# Reading a nanobody interface on a cyclin-dependent kinase regulatory subunit

The starting design is a 125-residue nanobody that sits against two helical stretches and the intervening loop of a eukaryotic cyclin-dependent kinases regulatory subunit. All structures here are computed, and every binding effect is inferred from those models rather than measured.

Target sequence: MPSAPHYSSKYYDDKYEYRHVILPSEISSLIPRDVLLTEDECRKLGIRQSDGWEHYANHKPEPHILLFRRPHSGIPNDVDYL

Starting nanobody: DVQLVESGGGLVQPGGSLRLSCAASGFTSSLSIMGWFRQAPGKEREFIGAIILILDTAYYAVSEKGRFTISRDNSKNTLYLQMNSLRPEDTAVYYCAARGPSYSDFAEPESFGYWGQGTLVTVSS

Modelled complex:
Amino acid sequence: MPSAPHYSSKYYDDKYEYRHVILPSEISSLIPRDVLLTEDECRKLGIRQSDGWEHYANHKPEPHILLFRRPHSGIPNDVDYL
Amino acid sequence: DVQLVESGGGLVQPGGSLRLSCAASGFTSSLSIMGWFRQAPGKEREFIGAIILILDTAYYAVSEKGRFTISRDNSKNTLYLQMNSLRPEDTAVYYCAARGPSYSDFAEPESFGYWGQGTLVTVSS
Repeated sequence: MPSAPHYSSKYYDDKYEYRHVILPSEISSLIPRDVLLTEDECRKLGIRQSDGWEHYANHKPEPHILLFRRPHSGIPNDVDYL
Repeated sequence: DVQLVESGGGLVQPGGSLRLSCAASGFTSSLSIMGWFRQAPGKEREFIGAIILILDTAYYAVSEKGRFTISRDNSKNTLYLQMNSLRPEDTAVYYCAARGPSYSDFAEPESFGYWGQGTLVTVSS
């Protein structure tokens, strides 16, 4: 039974909104830890996100966790700042 | 087990083009990445680029300036390296390499478990 990706809640700073996506190990091990993916490549792996999310880093201790950001669209009340 | 056999090397004049082929056989379904390295005399093995098989997308070394193109045929058992605008500094033994799933960095030669014998490319007038 293939696992699905897991999506975090969003975080914000003055410029970007952020989230991370946790890939199942059977998918993440196919991708080298130092490779950054395009939106289309992310969709090929089953990552479902709205447009504009940039895969900008992997979490170094846990490379199956992909870090995403996109330009700030407004900071909702009661969210954490980075 | 997986076997890789390169072909297509030879002598070419500066400015010329050459296409290398790498035929893969054996348990190729175990592979996640196939790629190309080269080694010039007296130098360390240099990463050129590779295809991440699930994405079917080629990725190139940062130093690569767009003269080389990596592709696969429809059977996905043959990897190609198209080399254009060749220069004398491109003279090297070119190696096909492959690996299965791991969390290793992309260009790390130690993460590649399968290597071809190499094919010599000489660029000289």

Numbering is sequential along each chain, with no antibody scheme. CDR1 touches target L30 and P32. CDR2 covers a hydrophobic patch of target L30, I31, P32, V35 and L45, and hydrogen bonds to E41 and K44. CDR3 follows the target from S28 to V35. Each design is compared with the reference, meaning the best design so far.

## CDR3 and the surface around target P32

The first replacement is F106->L. Binder F106 rests on target P32 and V35 and has a backbone hydrogen bond to D34. Predicted binding is much stronger, and this design becomes the reference. Leucine keeps the same contacts, so they don't explain the gain, though a smaller aliphatic group may fit this surface more comfortably.

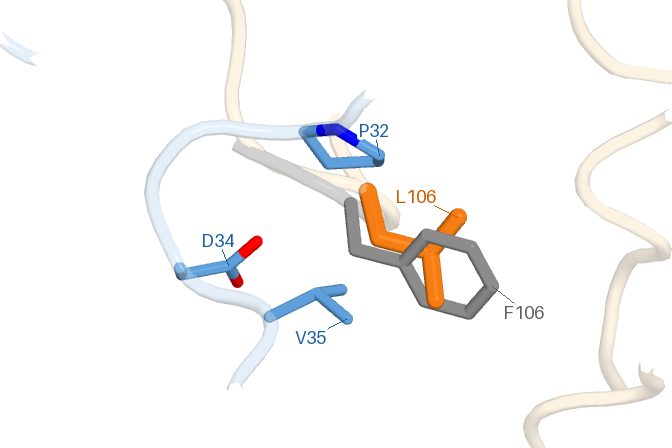
F106->L, with the old side chain in gray, the new one in orange, and target P32, D34 and V35 in blue. Here and below, any dashes link polar atoms that lie close in one sampled model; a bond that most other predictions lack is treated as absent in the text.

P101->W changes a CDR3 proline that lies against target S29 and L30. The design is predicted to bind far more weakly. No reliable pose emerges, but tryptophan is plausibly too bulky here, and the loop may also need proline's restricted backbone.

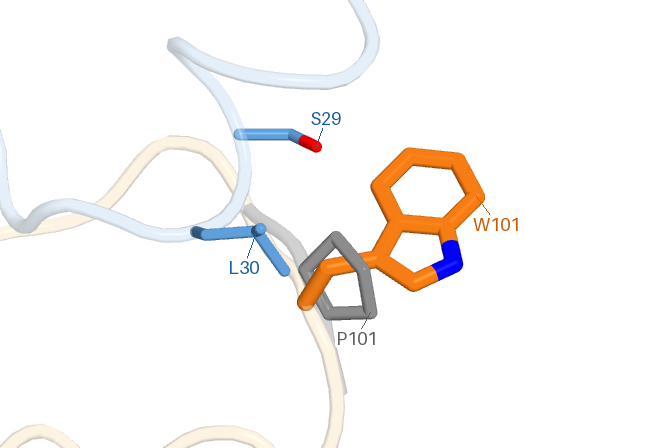
P101->W beside target S29 and L30.

Nearby, R99->T replaces an arginine that only grazes target P32. The predicted effect is strongly negative, and the nanobody cannot be placed with confidence. So slight a contact hardly explains this. The arginine may instead support the shape of CDR3.

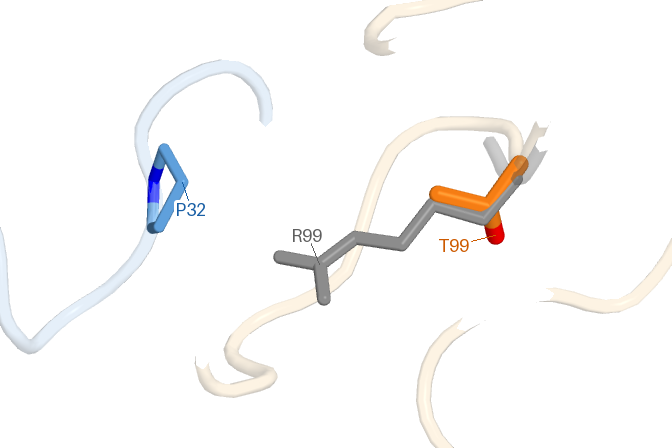
R99->T near target P32.

## The CDR2 patch and the middle of CDR3

Binder L55 nestles among target I31, E41, K44 and L45, with a backbone hydrogen bond to K44. L55->K is predicted to destabilize the complex severely, leaving no dependable pose. Although target E41 offers an opposite charge, the cost of partly burying lysine beside hydrophobic groups and K44 probably dominates.

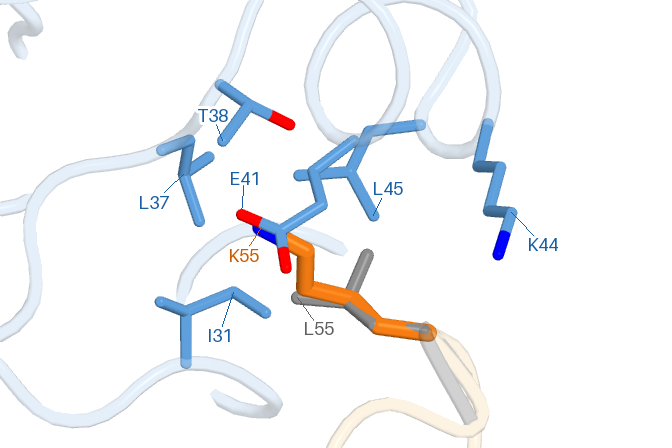
L55->K overlaid on the earlier pose, with target I31, E41, K44 and L45.

The next design combines I54->F, L55->S and S102->H. Binder I54 touches target L30 and L45, L55 occupies the site just described, and S102 pairs backbone to backbone with target S29. Predicted binding is far weaker, and the arrangement of the complex is uncertain. Losing the leucine's packing is one plausible cause, but the three effects cannot be separated.

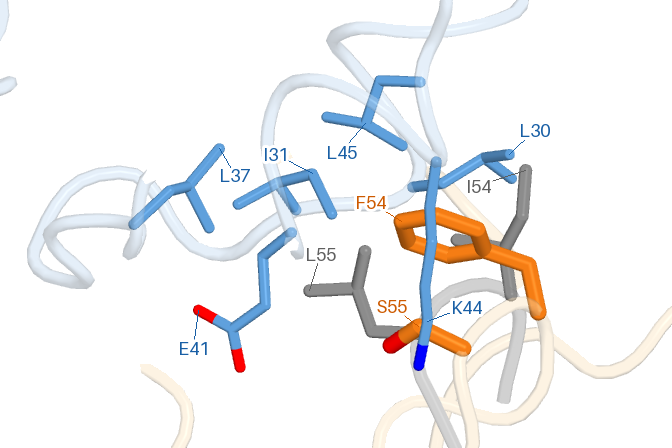
L55->S and I54->F overlaid on the earlier pose, with target L30, I31, E41 and L45.

Y103->Q removes a CDR3 ring that contacts target S28, S29 and P63 and hydrogen bonds to S28. Predicted binding is about the same, so the reference keeps tyrosine. Glutamine gives up those contacts and shows a backbone hydrogen bond to target R33, suggesting that the ring contributes little overall.

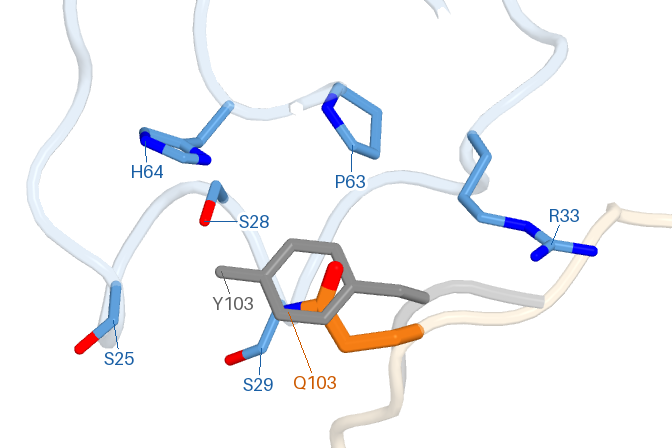
Y103->Q with target S28, S29, R33 and P63.

I54->V, T57->S and S102->G come together. In the reference, binder I54 meets target L30 and L45, T57 hydrogen bonds to target E41, and S102 bonds to the backbone of target S29. The design is predicted to bind more tightly, and all three replacements carry forward. Each residue is smaller yet keeps its contacts. Trimming may ease crowding, but no single replacement can take the credit.

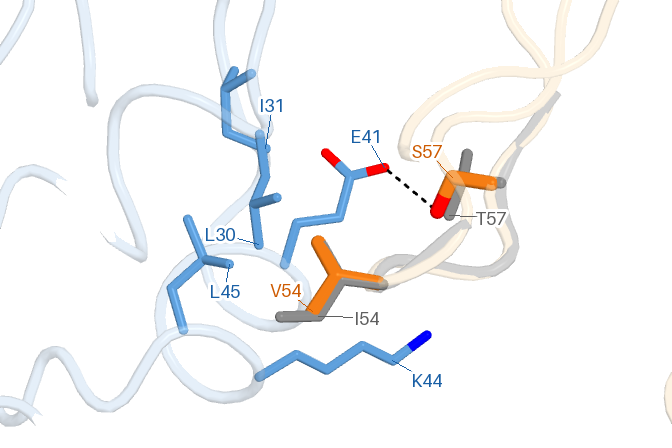
I54->V and T57->S with target L30, E41 and L45.

G102->L adds a side chain where glycine meets target S29 through its backbone. The predicted effect is negative, so glycine stays. The hydrogen bond survives, but neighboring binder Y103 loses its packing against S29. A large side chain probably nudges this part of the loop out of position.

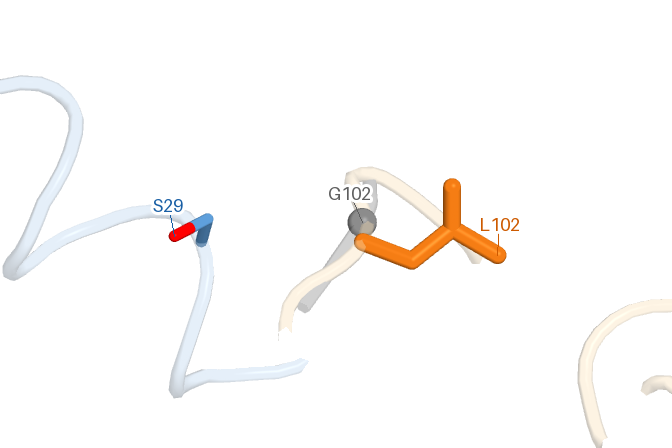
G102->L next to target S29.

## Position 55 and the interface tyrosines

L55->K now appears with the shorter V54 and S57 as neighbors. Here the leucine contacts target I31, E41 and L45 and retains its backbone bond to K44. The design is predicted to bind much more weakly, again without a trustworthy pose. Smaller neighbors apparently do not make this site hospitable to a charge.

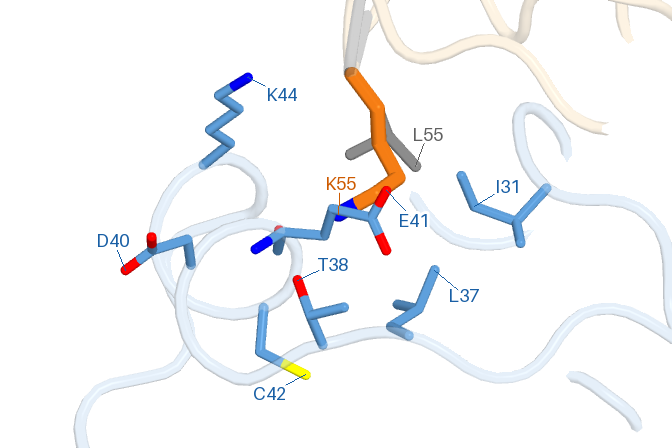
L55->K superimposed on the earlier pose, with target I31, L37, E41 and K44.

Y103->F takes the hydroxyl off the tyrosine that hydrogen bonds to target S28 and lies against S28, S29 and P63. The predicted effect is neutral, and the reference stands. Phenylalanine keeps only the S29 packing and an existing backbone bond to target R33. As with glutamine, the S28 bond looks dispensable.

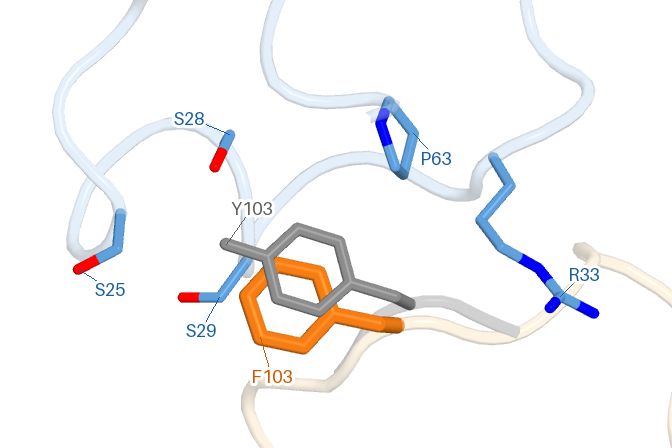
Y103->F among target S28, S29, R33 and P63.

Y59->F makes the same chemical change in CDR2, where the tyrosine leans on target V35 and hydrogen bonds to E41. Predicted binding is essentially unchanged, and the replacement is not kept. The ring still meets V35, while the hydrogen bond disappears. That bond may do little more than repay the cost of taking its partners out of water.

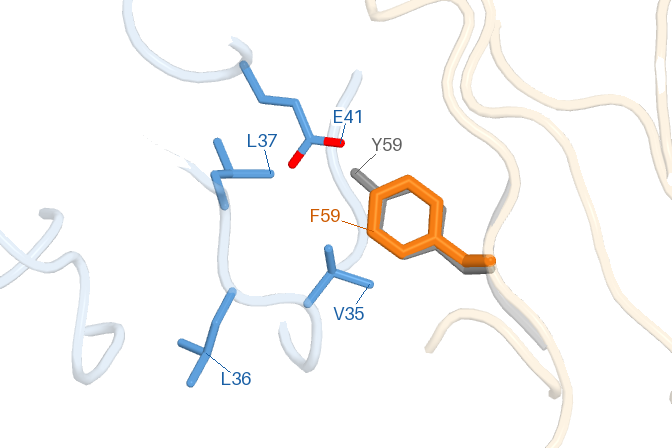
Y59->F with target V35, L37 and E41.

L55->H puts an imidazole in place of the leucine lodged against target I31, E41 and L45. This is predicted to destabilize the complex greatly, and no convincing pose is found. Histidine is mostly uncharged at neutral pH, so the site probably objects to polarity or a flat ring as well as to charge.

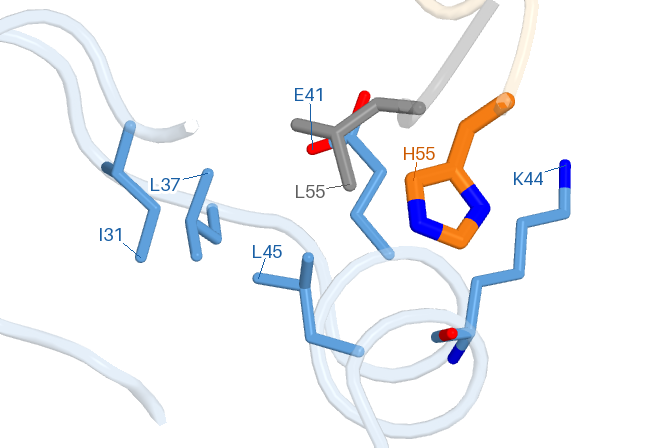
L55->H with target I31, E41, K44 and L45.

Y59->H exchanges the tyrosine spanning target V35 and E41 for a smaller ring. The design is predicted to bind about as tightly as the reference, which stays in place. Histidine preserves both the packing and the hydrogen bond. All three rings tried here reach V35, which may matter more than bonding to E41.

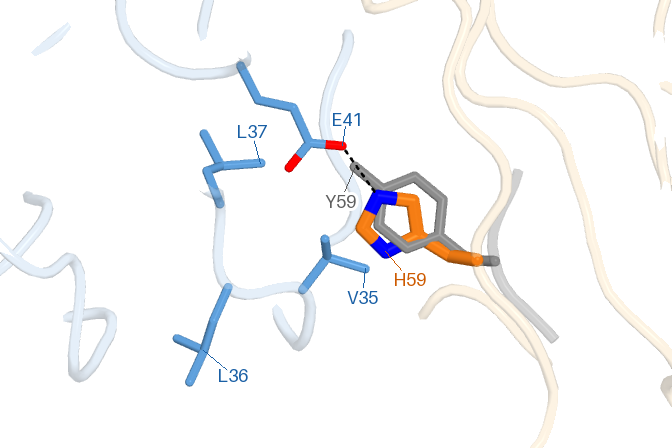
Y59->H beside target V35, L37 and E41.

## The target loop at R33 and D34, and the adjoining patch

L106->K places a charge where binder leucine covers target P32 and V35. Predicted binding is weaker, so leucine remains. Lysine keeps those contacts and the backbone bond to D34, and now also packs against D34. However, CDR2 shifts: binder I52 and Y59 lose target V35, and V54 loses target L45, while new contacts form with target I31, P32 and K44. The charged side chain seems to disturb the hydrophobic patch that the two loops share.

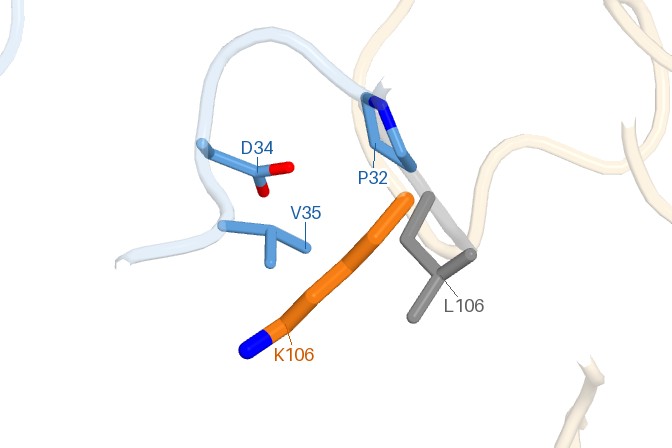
L106->K with target P32, D34 and V35.

D105->N neutralizes a binder aspartate that forms a salt bridge with target R33 but also lies near the negative D34. Predicted binding hardly changes, and the reference is retained. Asparagine hydrogen bonds to R33 and still touches D34, while binder E108 also loses its salt bridge to R33. Lost attraction and relieved repulsion may roughly cancel.

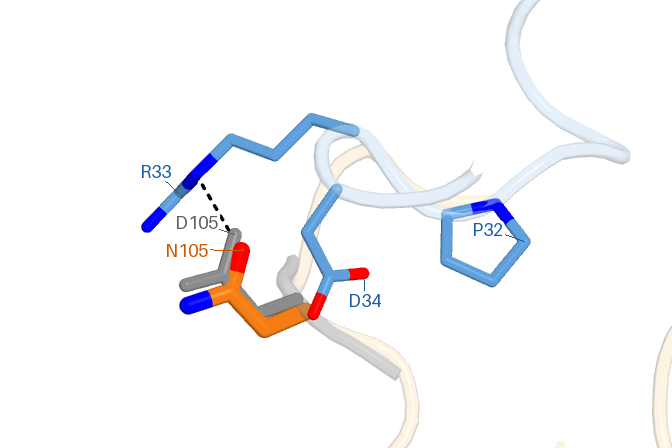
D105->N with target P32, R33 and D34.

On the adjoining patch, L55->I moves the branch point of the side chain that contacts target I31, E41 and L45. The predicted effect is about neutral, so leucine is kept. Isoleucine trades I31 for packing against K44 and holds the other contacts, including the backbone bond. Set beside lysine and histidine, this suggests a need for an aliphatic group of about this size.

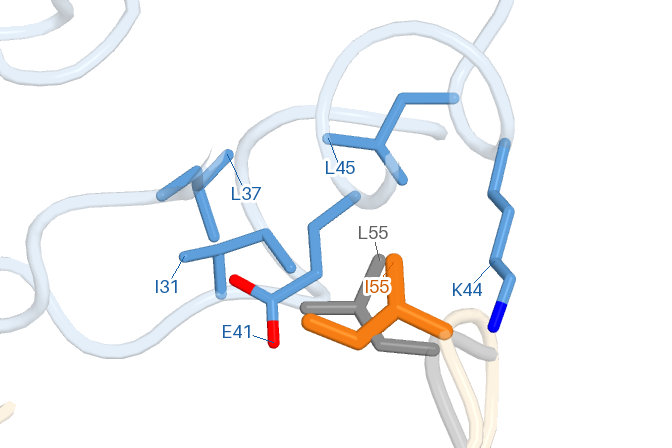
L55->I among target I31, E41, K44 and L45.

D105->P replaces the aspartate lying against target R33 and D34 with a residue that constrains the backbone. It is predicted to stabilize the complex, and the design becomes the reference. Proline rests against R33, and the salt bridges from binder positions 105 and 108 are gone. The bond to R33's backbone passes from the backbone of binder S104 to that of Y103. Since asparagine also removes the charge without a gain, the benefit probably comes from loop shape or rigidity.

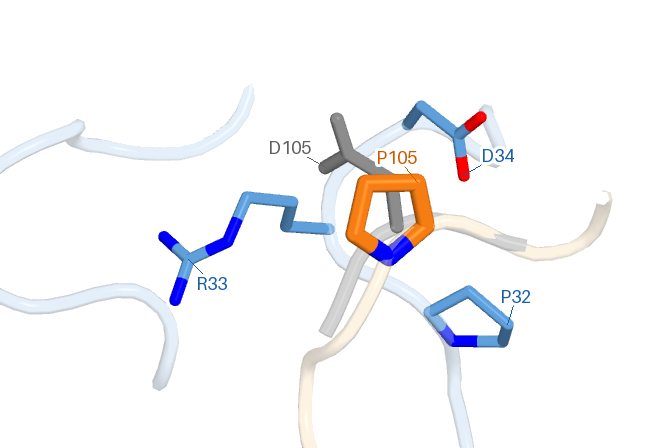
D105->P beside target P32, R33 and D34.

## The whole interface

The best design overall carries I54->V, T57->S, S102->G, D105->P and F106->L. It is predicted to bind far more tightly than the start, with a confidently modelled interface.

Final nanobody: DVQLVESGGGLVQPGGSLRLSCAASGFTSSLSIMGWFRQAPGKEREFIGAIILVLDSAYYAVSEKGRFTISRDNSKNTLYLQMNSLRPEDTAVYYCAARGPGYSPLAEPESFGYWGQGTLVTVSS

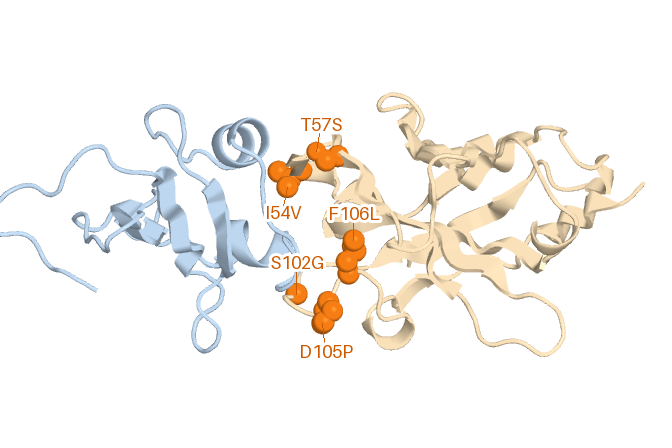
The final complex, with the target in pale blue, the binder in pale orange, and side chains that differ from the start as orange spheres.

The predictions favor aliphatic side chains at two binder positions: leucine or isoleucine at 55, against target E41 and L45, and leucine at 106, over target P32 and V35. In CDR3 they favor keeping R99 and P101 and placing proline at 105, probably to shape the loop. The small residues V54, S57 and G102 are favored as a set.

Binder positions 59 and 103 are more forgiving, and their side-chain hydrogen bonds appear optional, as do the salt bridges to target R33. The models argue against lysine at 55 or 106, histidine at 55, and bulky side chains at 101 or 102.